# Reshaping a minibinder against a four-helix bundle

Let's begin with the surface the binder came to cover: a stretch of neighbouring helices on a four-helix bundle protein from Chloroflexota, where hydrophobic, polar and charged side chains lie close together.

Here is the target: MSNEDYSLSFNEWEEKTPKRLREDPLWASTYYRLAMYLYDLVWLDCECLRKDYRGREIVQQLIRSAGGVCANLEEAYGRGVGTPDYIRIMRIALGEARESQGWYLRSRHVLPPEVLESRMQICVQIITLLVRTISSHRDKLRNPSS

And here is the starting minibinder, 67 residues long: MSKKEKLLEKLLEKLKEEDVDDKESAYEYLTSDLFMKFLEKQVEFMDKQNISDEDSFEVIDELFFIN

Every structure, and every verdict on whether binding rose, fell or held, was computed rather than measured. Each design was made from the best one so far, which I'll call the parent. The first parent had no reliable placement on the target.

## M46Q and V59Q

With M46Q and V59Q applied, predicted binding was reduced. Hydrophobic side chains on binder helices 3 and 4 became polar amides. Neither parent nor variant docked convincingly, so contacts could not tell us why.

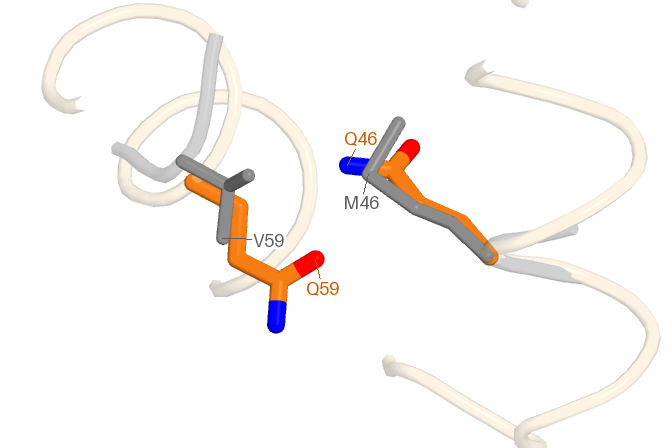
V59Q and M46Q with the binders superposed, old side chains gray and new ones orange; target residues, blue in close-ups, were too distant to draw. The close-ups each come from a single predicted structure, whose polar contacts are dashed; the description keeps to bonds found in a majority of the models.

## F45Y, Q49L, E58A and E62Y

Once these four changes were made, the modelled interaction was undermined. Binder helix 3 gained a hydroxyl and a leucine, while helix 4 lost two acids. The placement stayed uncertain, and so did the cause.

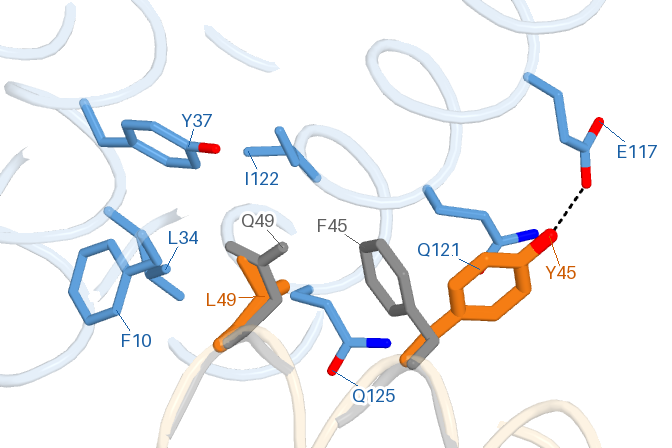
Q49L and F45Y, binders superposed, near target L34, Y37, Q121 and Q125.

## F38Q, Q49A, I51K and E58Q

The computed binding outlook for this set was likely negative. The binder gave up a ring and an amide on helix 3, a hydrophobic loop residue and an acid on helix 4. Again, we had no trustworthy contacts to read.

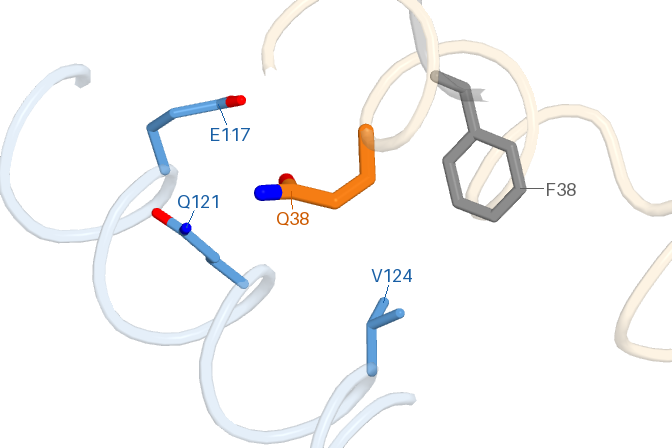
F38Q near target E117, Q121 and V124.

## F38L and D55E

Introducing F38L and D55E kept predicted affinity about the same, so the parent stayed. This time, though, we could see an interface. L38 on binder helix 3 rested against target M120 and Q121, and E55 on helix 4 formed a salt bridge with target R132. Both pairings made chemical sense, yet they brought no clear gain.

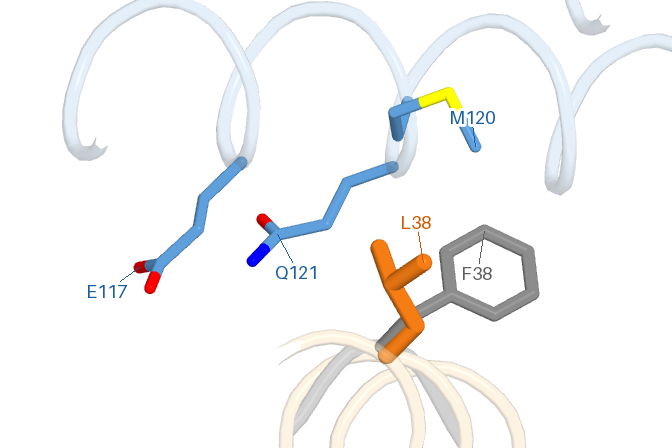
F38L, binders superposed, near target E117, M120 and Q121.

## F45R and M46E

With F45R and M46E applied, binding was expected to fall. Two adjacent hydrophobic residues on binder helix 3 became charged. That may have removed a useful nonpolar patch, but no dependable pose emerged to confirm it.

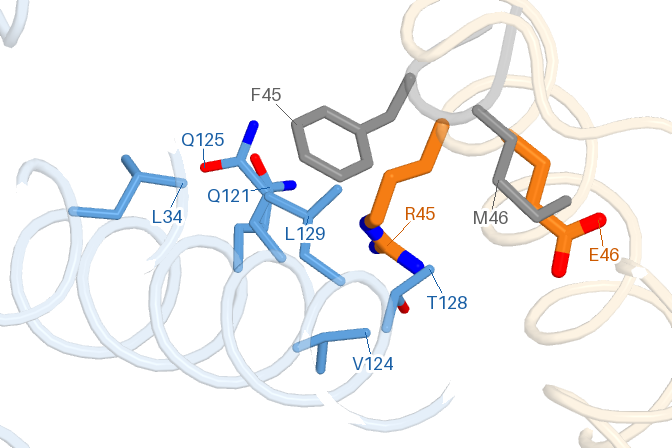
F45R and M46E near target V124, Q125, T128 and L129.

## Q42E, D55E, E58N and E62N

Once these changes were in place, the predicted interaction weakened. Binder helix 3 gained an acid, while helix 4 had one acid lengthened and two neutralized. The docking remained too uncertain to explain the loss.

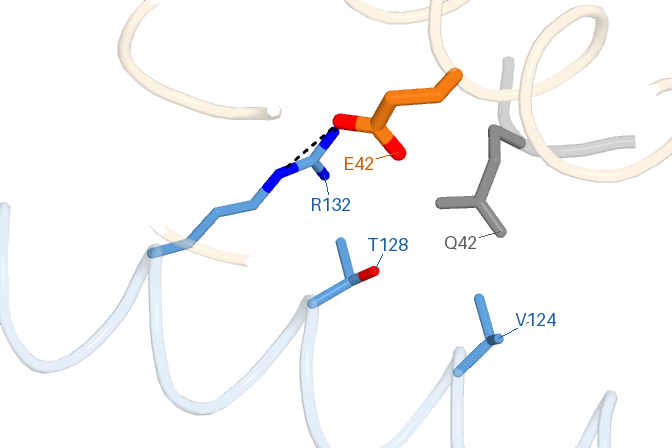
Q42E near target V124, T128 and R132.

## F45R and E58L

For F45R with E58L, the modelled outlook was unfavorable, and the binder remained unplaced. Both changes made it more positive, perhaps a poor match for a target surface bearing several arginines.

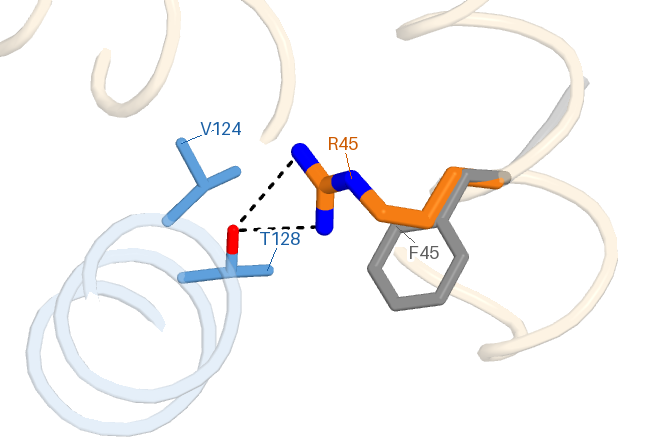
F45R, binders superposed, near target V124 and T128.

## L11V and Q49E

Introducing L11V and Q49E raised predicted affinity, and this design became the parent. The binder now took a defined position. Its E49, on helix 3, lay against target L129 and made a backbone hydrogen bond with target R132, while its V11, on helix 1, made no lasting contact. An acid beside an arginine is the tempting explanation, but the two changes were never separated.

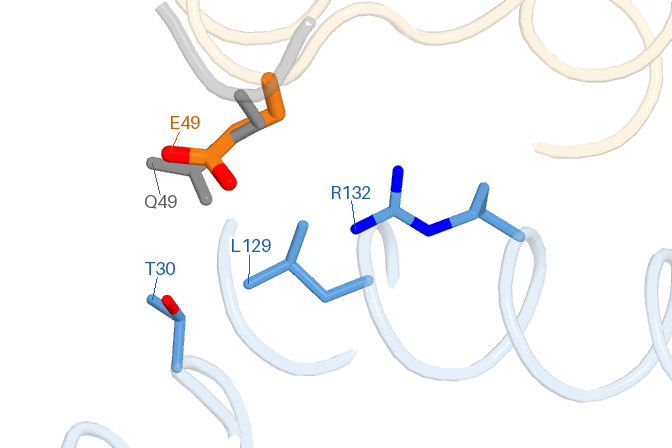
Q49E near target T30, L129 and R132.

## F45L, I51K, D55E and I66L

With these four applied, predicted binding dropped sharply. In the parent, binder F45 had covered target Q125, T128 and L129, and I51 in the following loop had leaned on target R132. Binder D55 had hydrogen-bonded to target S135, while I66 only grazed target R98.

The variant lost its defined pose. Removing the broad ring and placing a lysine beside an arginine were both plausible causes.

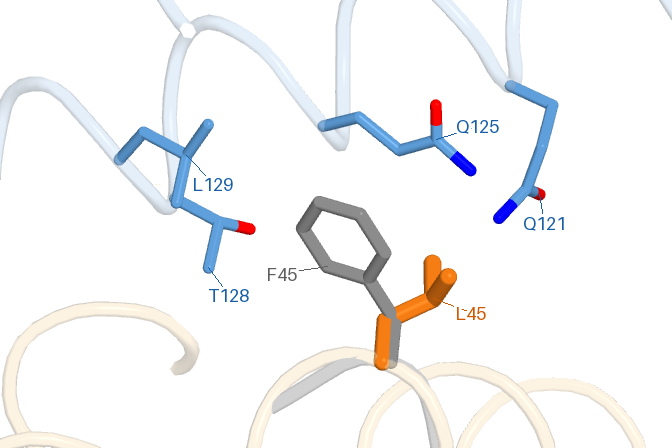
F45L, binders superposed, near target Q121, Q125, T128 and L129.

## E49R and I51L

Once E49R and I51L were made, the modelled interaction was severely undermined. Both binder positions had touched target R132, and now no reliable placement remained. The loop change was conservative, so I would suspect the charge reversal, which could have set arginine against arginine.

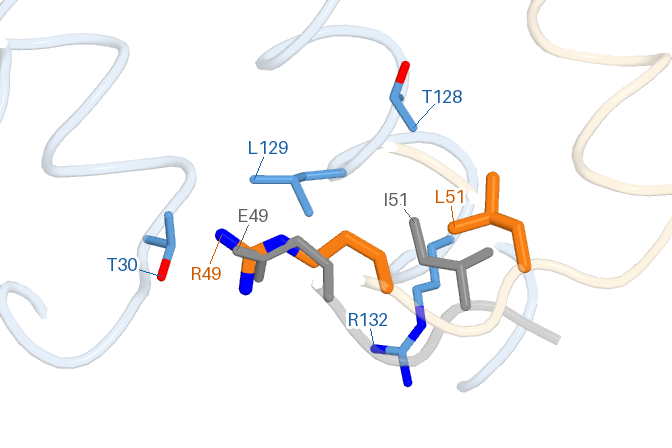
E49R and I51L near target T128, L129 and R132.

## M36D and F65G

The computed outlook for M36D with F65G was likely positive, and both were carried forward. Neither position, on binder helices 3 and 4 respectively, touched the target consistently before or after.

Instead, the interface shifted elsewhere. Binder F38 and K41 gained packing against target Q121, and F45 reached target L34. Binder E58 lost a hydrogen bond to target S135, and E62 lost its salt bridge to target R98 and its contact with target V131. These exchanges did not clearly explain the gain.

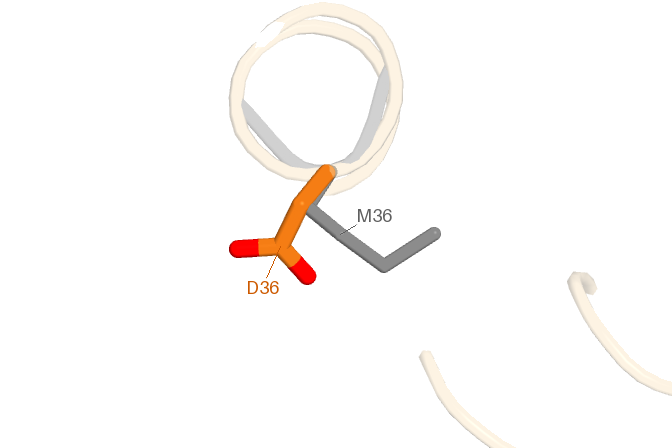
M36D, binders superposed, with no target residue close enough to draw.

## F38Y, K41E, E49Y and L63R

Introducing this group greatly lowered predicted affinity, and the pose became unreliable. In the parent, binder F38 and K41 had met target Q121, E49 had formed a salt bridge with target R132, and L63 on helix 4 had rested on target V124. Losing the acid at 49 and charging a hydrophobic contact at 63 could each have hurt, though the blame could not be divided.

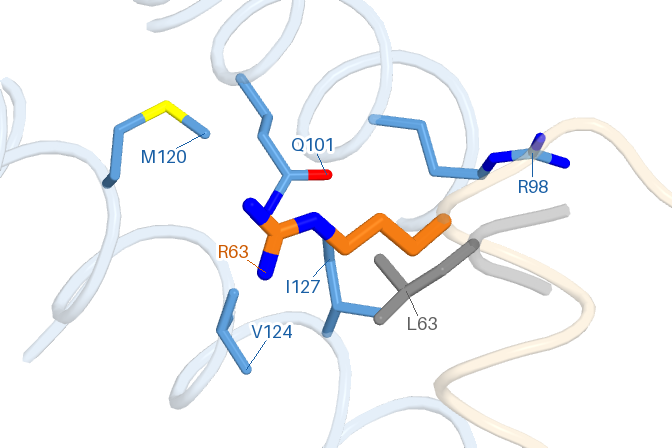
L63R near target R98, Q101, M120, V124 and I127.

## E58K and L63R

With E58K and L63R applied to helix 4, predicted binding was reduced. Here the pose survived, so we can look closely. Binder K58 still touched target V131 and gained a hydrogen bond to S135, but the salt bridge to target R138 was gone. Binder R63 left target V124 and pressed against target R98, positive beside positive.

Binder E62 regained its bridge to that arginine but lost target L94, and D55 lost its bond to target S135. The added positive charge probably suited this region poorly.

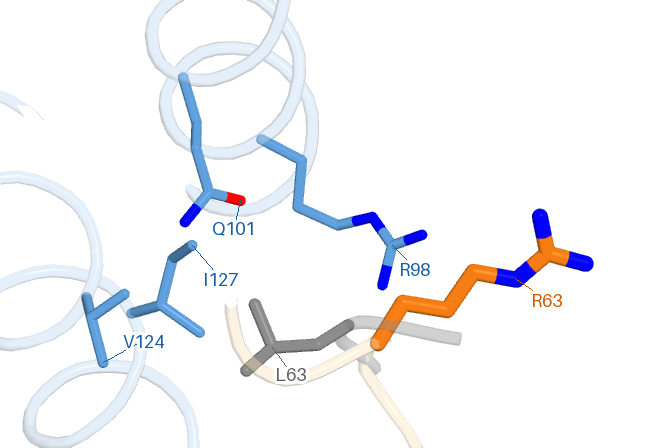
L63R near target R98, Q101, V124 and I127.

## E49N and V59I

Once E49N and V59I were made, the computed interaction was much weaker, with no dependable pose. Asparagine, shorter and neutral, could not reproduce the salt bridge from binder E49 to target R132. Binder V59 had fitted against target T128 and V131, where isoleucine's extra carbon may also have caused crowding.

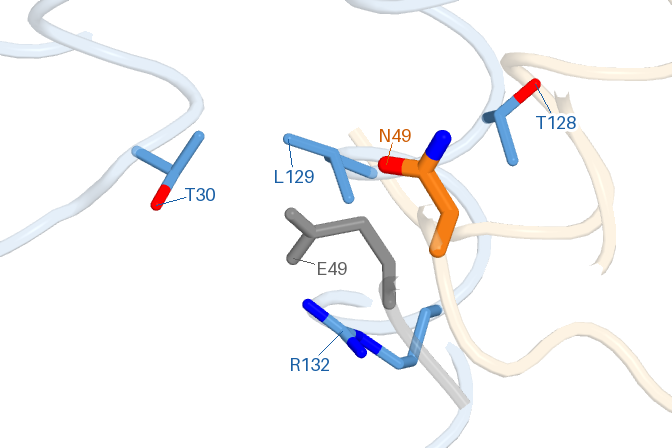
E49N, binders superposed, near target T128, L129 and R132.

## Q42A and E49N

The predicted outlook for Q42A with E49N was strongly negative, and the placement again became uncertain. Binder helix 3 gave up both Q42's hydrogen bond to target T128 and E49's bridge to target R132. Two large losses now shared E49N, which pointed toward the acid without isolating it.

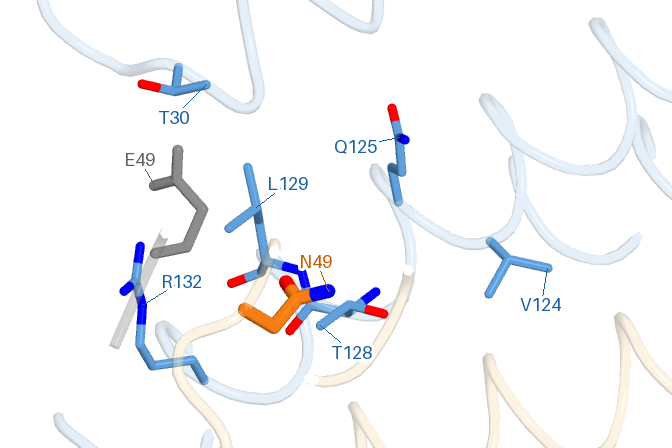
E49N, binders superposed, near target Q125, T128, L129 and R132.

## F38L, Q42A, M46W and F64V

Introducing these four raised predicted affinity, giving us a new parent. Binder L38 lost the backbone hydrogen bond that F38 had made with target Q121, but kept packing on Q121 and V124 and added M120. Binder V64, like F64, made no steady contact.

Now follow target T128. Binder A42 could no longer hydrogen-bond to it and merely brushed target Q121 and V124. But binder W46 both packed against that threonine and hydrogen-bonded to it, where methionine had only packed. Perhaps alanine made room while tryptophan took over the polar role, although no single change can claim the credit.

Elsewhere, binder Y29 reached target L105, and binder K37 and E62 formed salt bridges with target E117 and R98. The binder also lost F45's contact with target L34, E49's with target L129, and L63's backbone bond with target R98.

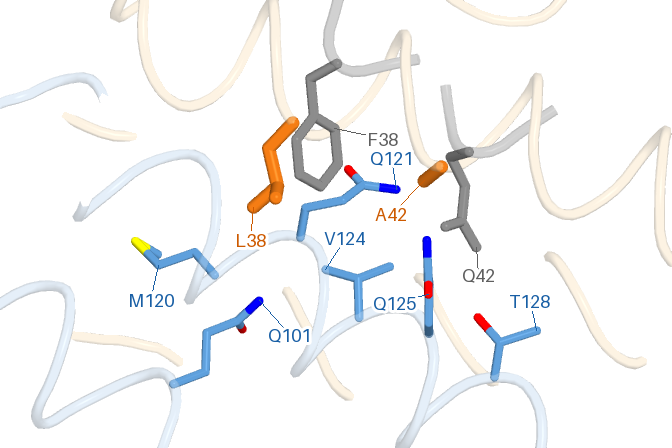
F38L and Q42A near target M120, Q121, V124 and T128.

## S2T and I51L

With S2T and I51L applied, predicted binding was maintained, and the parent stayed. Binder position 2 had no stable contact either way. L51 lay against target T128 and R132 just as isoleucine had, while the hydrogen bond to target S135 passed from binder D55 to E58. This tolerance for leucine supported our earlier suspicion of E49R, albeit in a different parent.

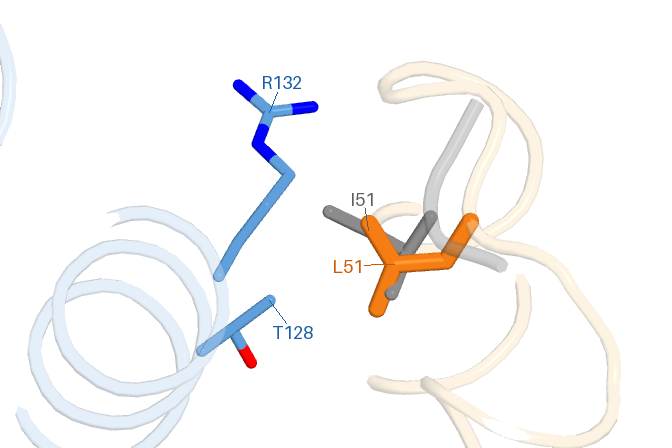
I51L near target T128 and R132.

## F45H and E58I

Once F45H and E58I were made, the modelled interaction was badly weakened. Binder H45, smaller and more polar, kept target Q125 and T128 but lost L129. Binder I58 still touched target V131 but could not pair with R138. A new backbone bond between binder L63 and target Q101 apparently fell well short of compensating.

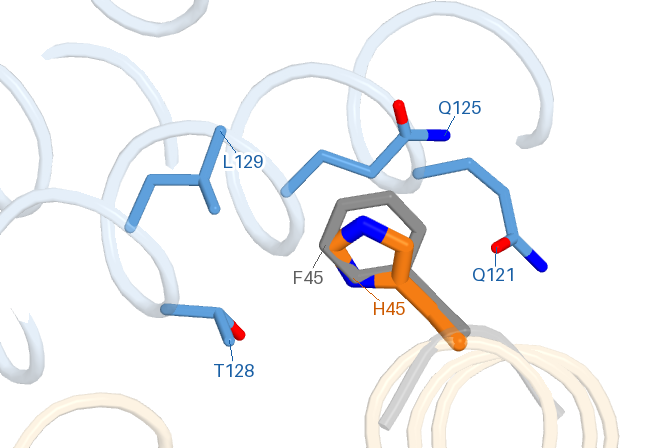
F45H near target Q121, Q125, T128 and L129.

## What this target wants from a binder

The best design carried L11V, M36D, F38L, Q42A, M46W, Q49E, F64V and F65G. It was predicted to bind far better than the start, with a confidently modelled interface.

Here is its sequence: MSKKEKLLEKVLEKLKEEDVDDKESAYEYLTSDLFDKLLEKAVEFWDKENISDEDSFEVIDELVGIN

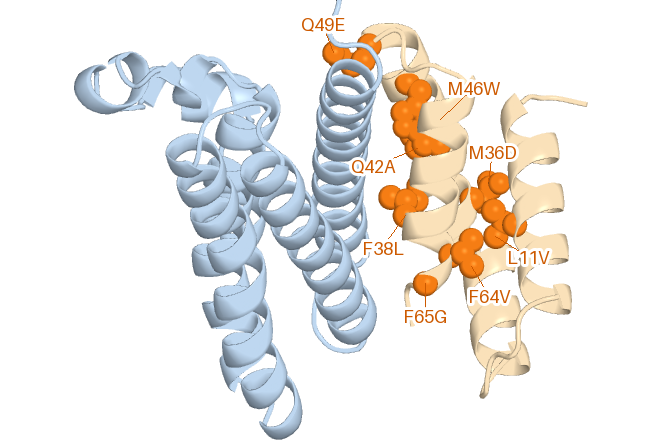
The whole final complex, target pale blue and binder pale orange, with side chains that differ from the start as orange spheres.

So what should you take away? The predictions favored a hydrophobic centre built from binder helices 3 and 4. Leucine at 38 covered target M120 and V124, phenylalanine at 45 reached target L129, and tryptophan at 46, accompanied by a small residue at 42, engaged target T128. Isoleucine or leucine served at binder 51, and V59 and L63 continued the nonpolar strip.

Around that centre, they favored complementary charges: binder acids at 49, 58 and 62 facing target R132, R138 and R98, and a lysine at 37 facing target E117. Binder D55 added a hydrogen bond to target S135.

Because the changes came in groups, each preference is an inference. Still, the predictions argued against replacing the binder's F45, removing its acids at 49 or 58, or putting positive charge at 49, 51, 58 or 63, near the target's arginines.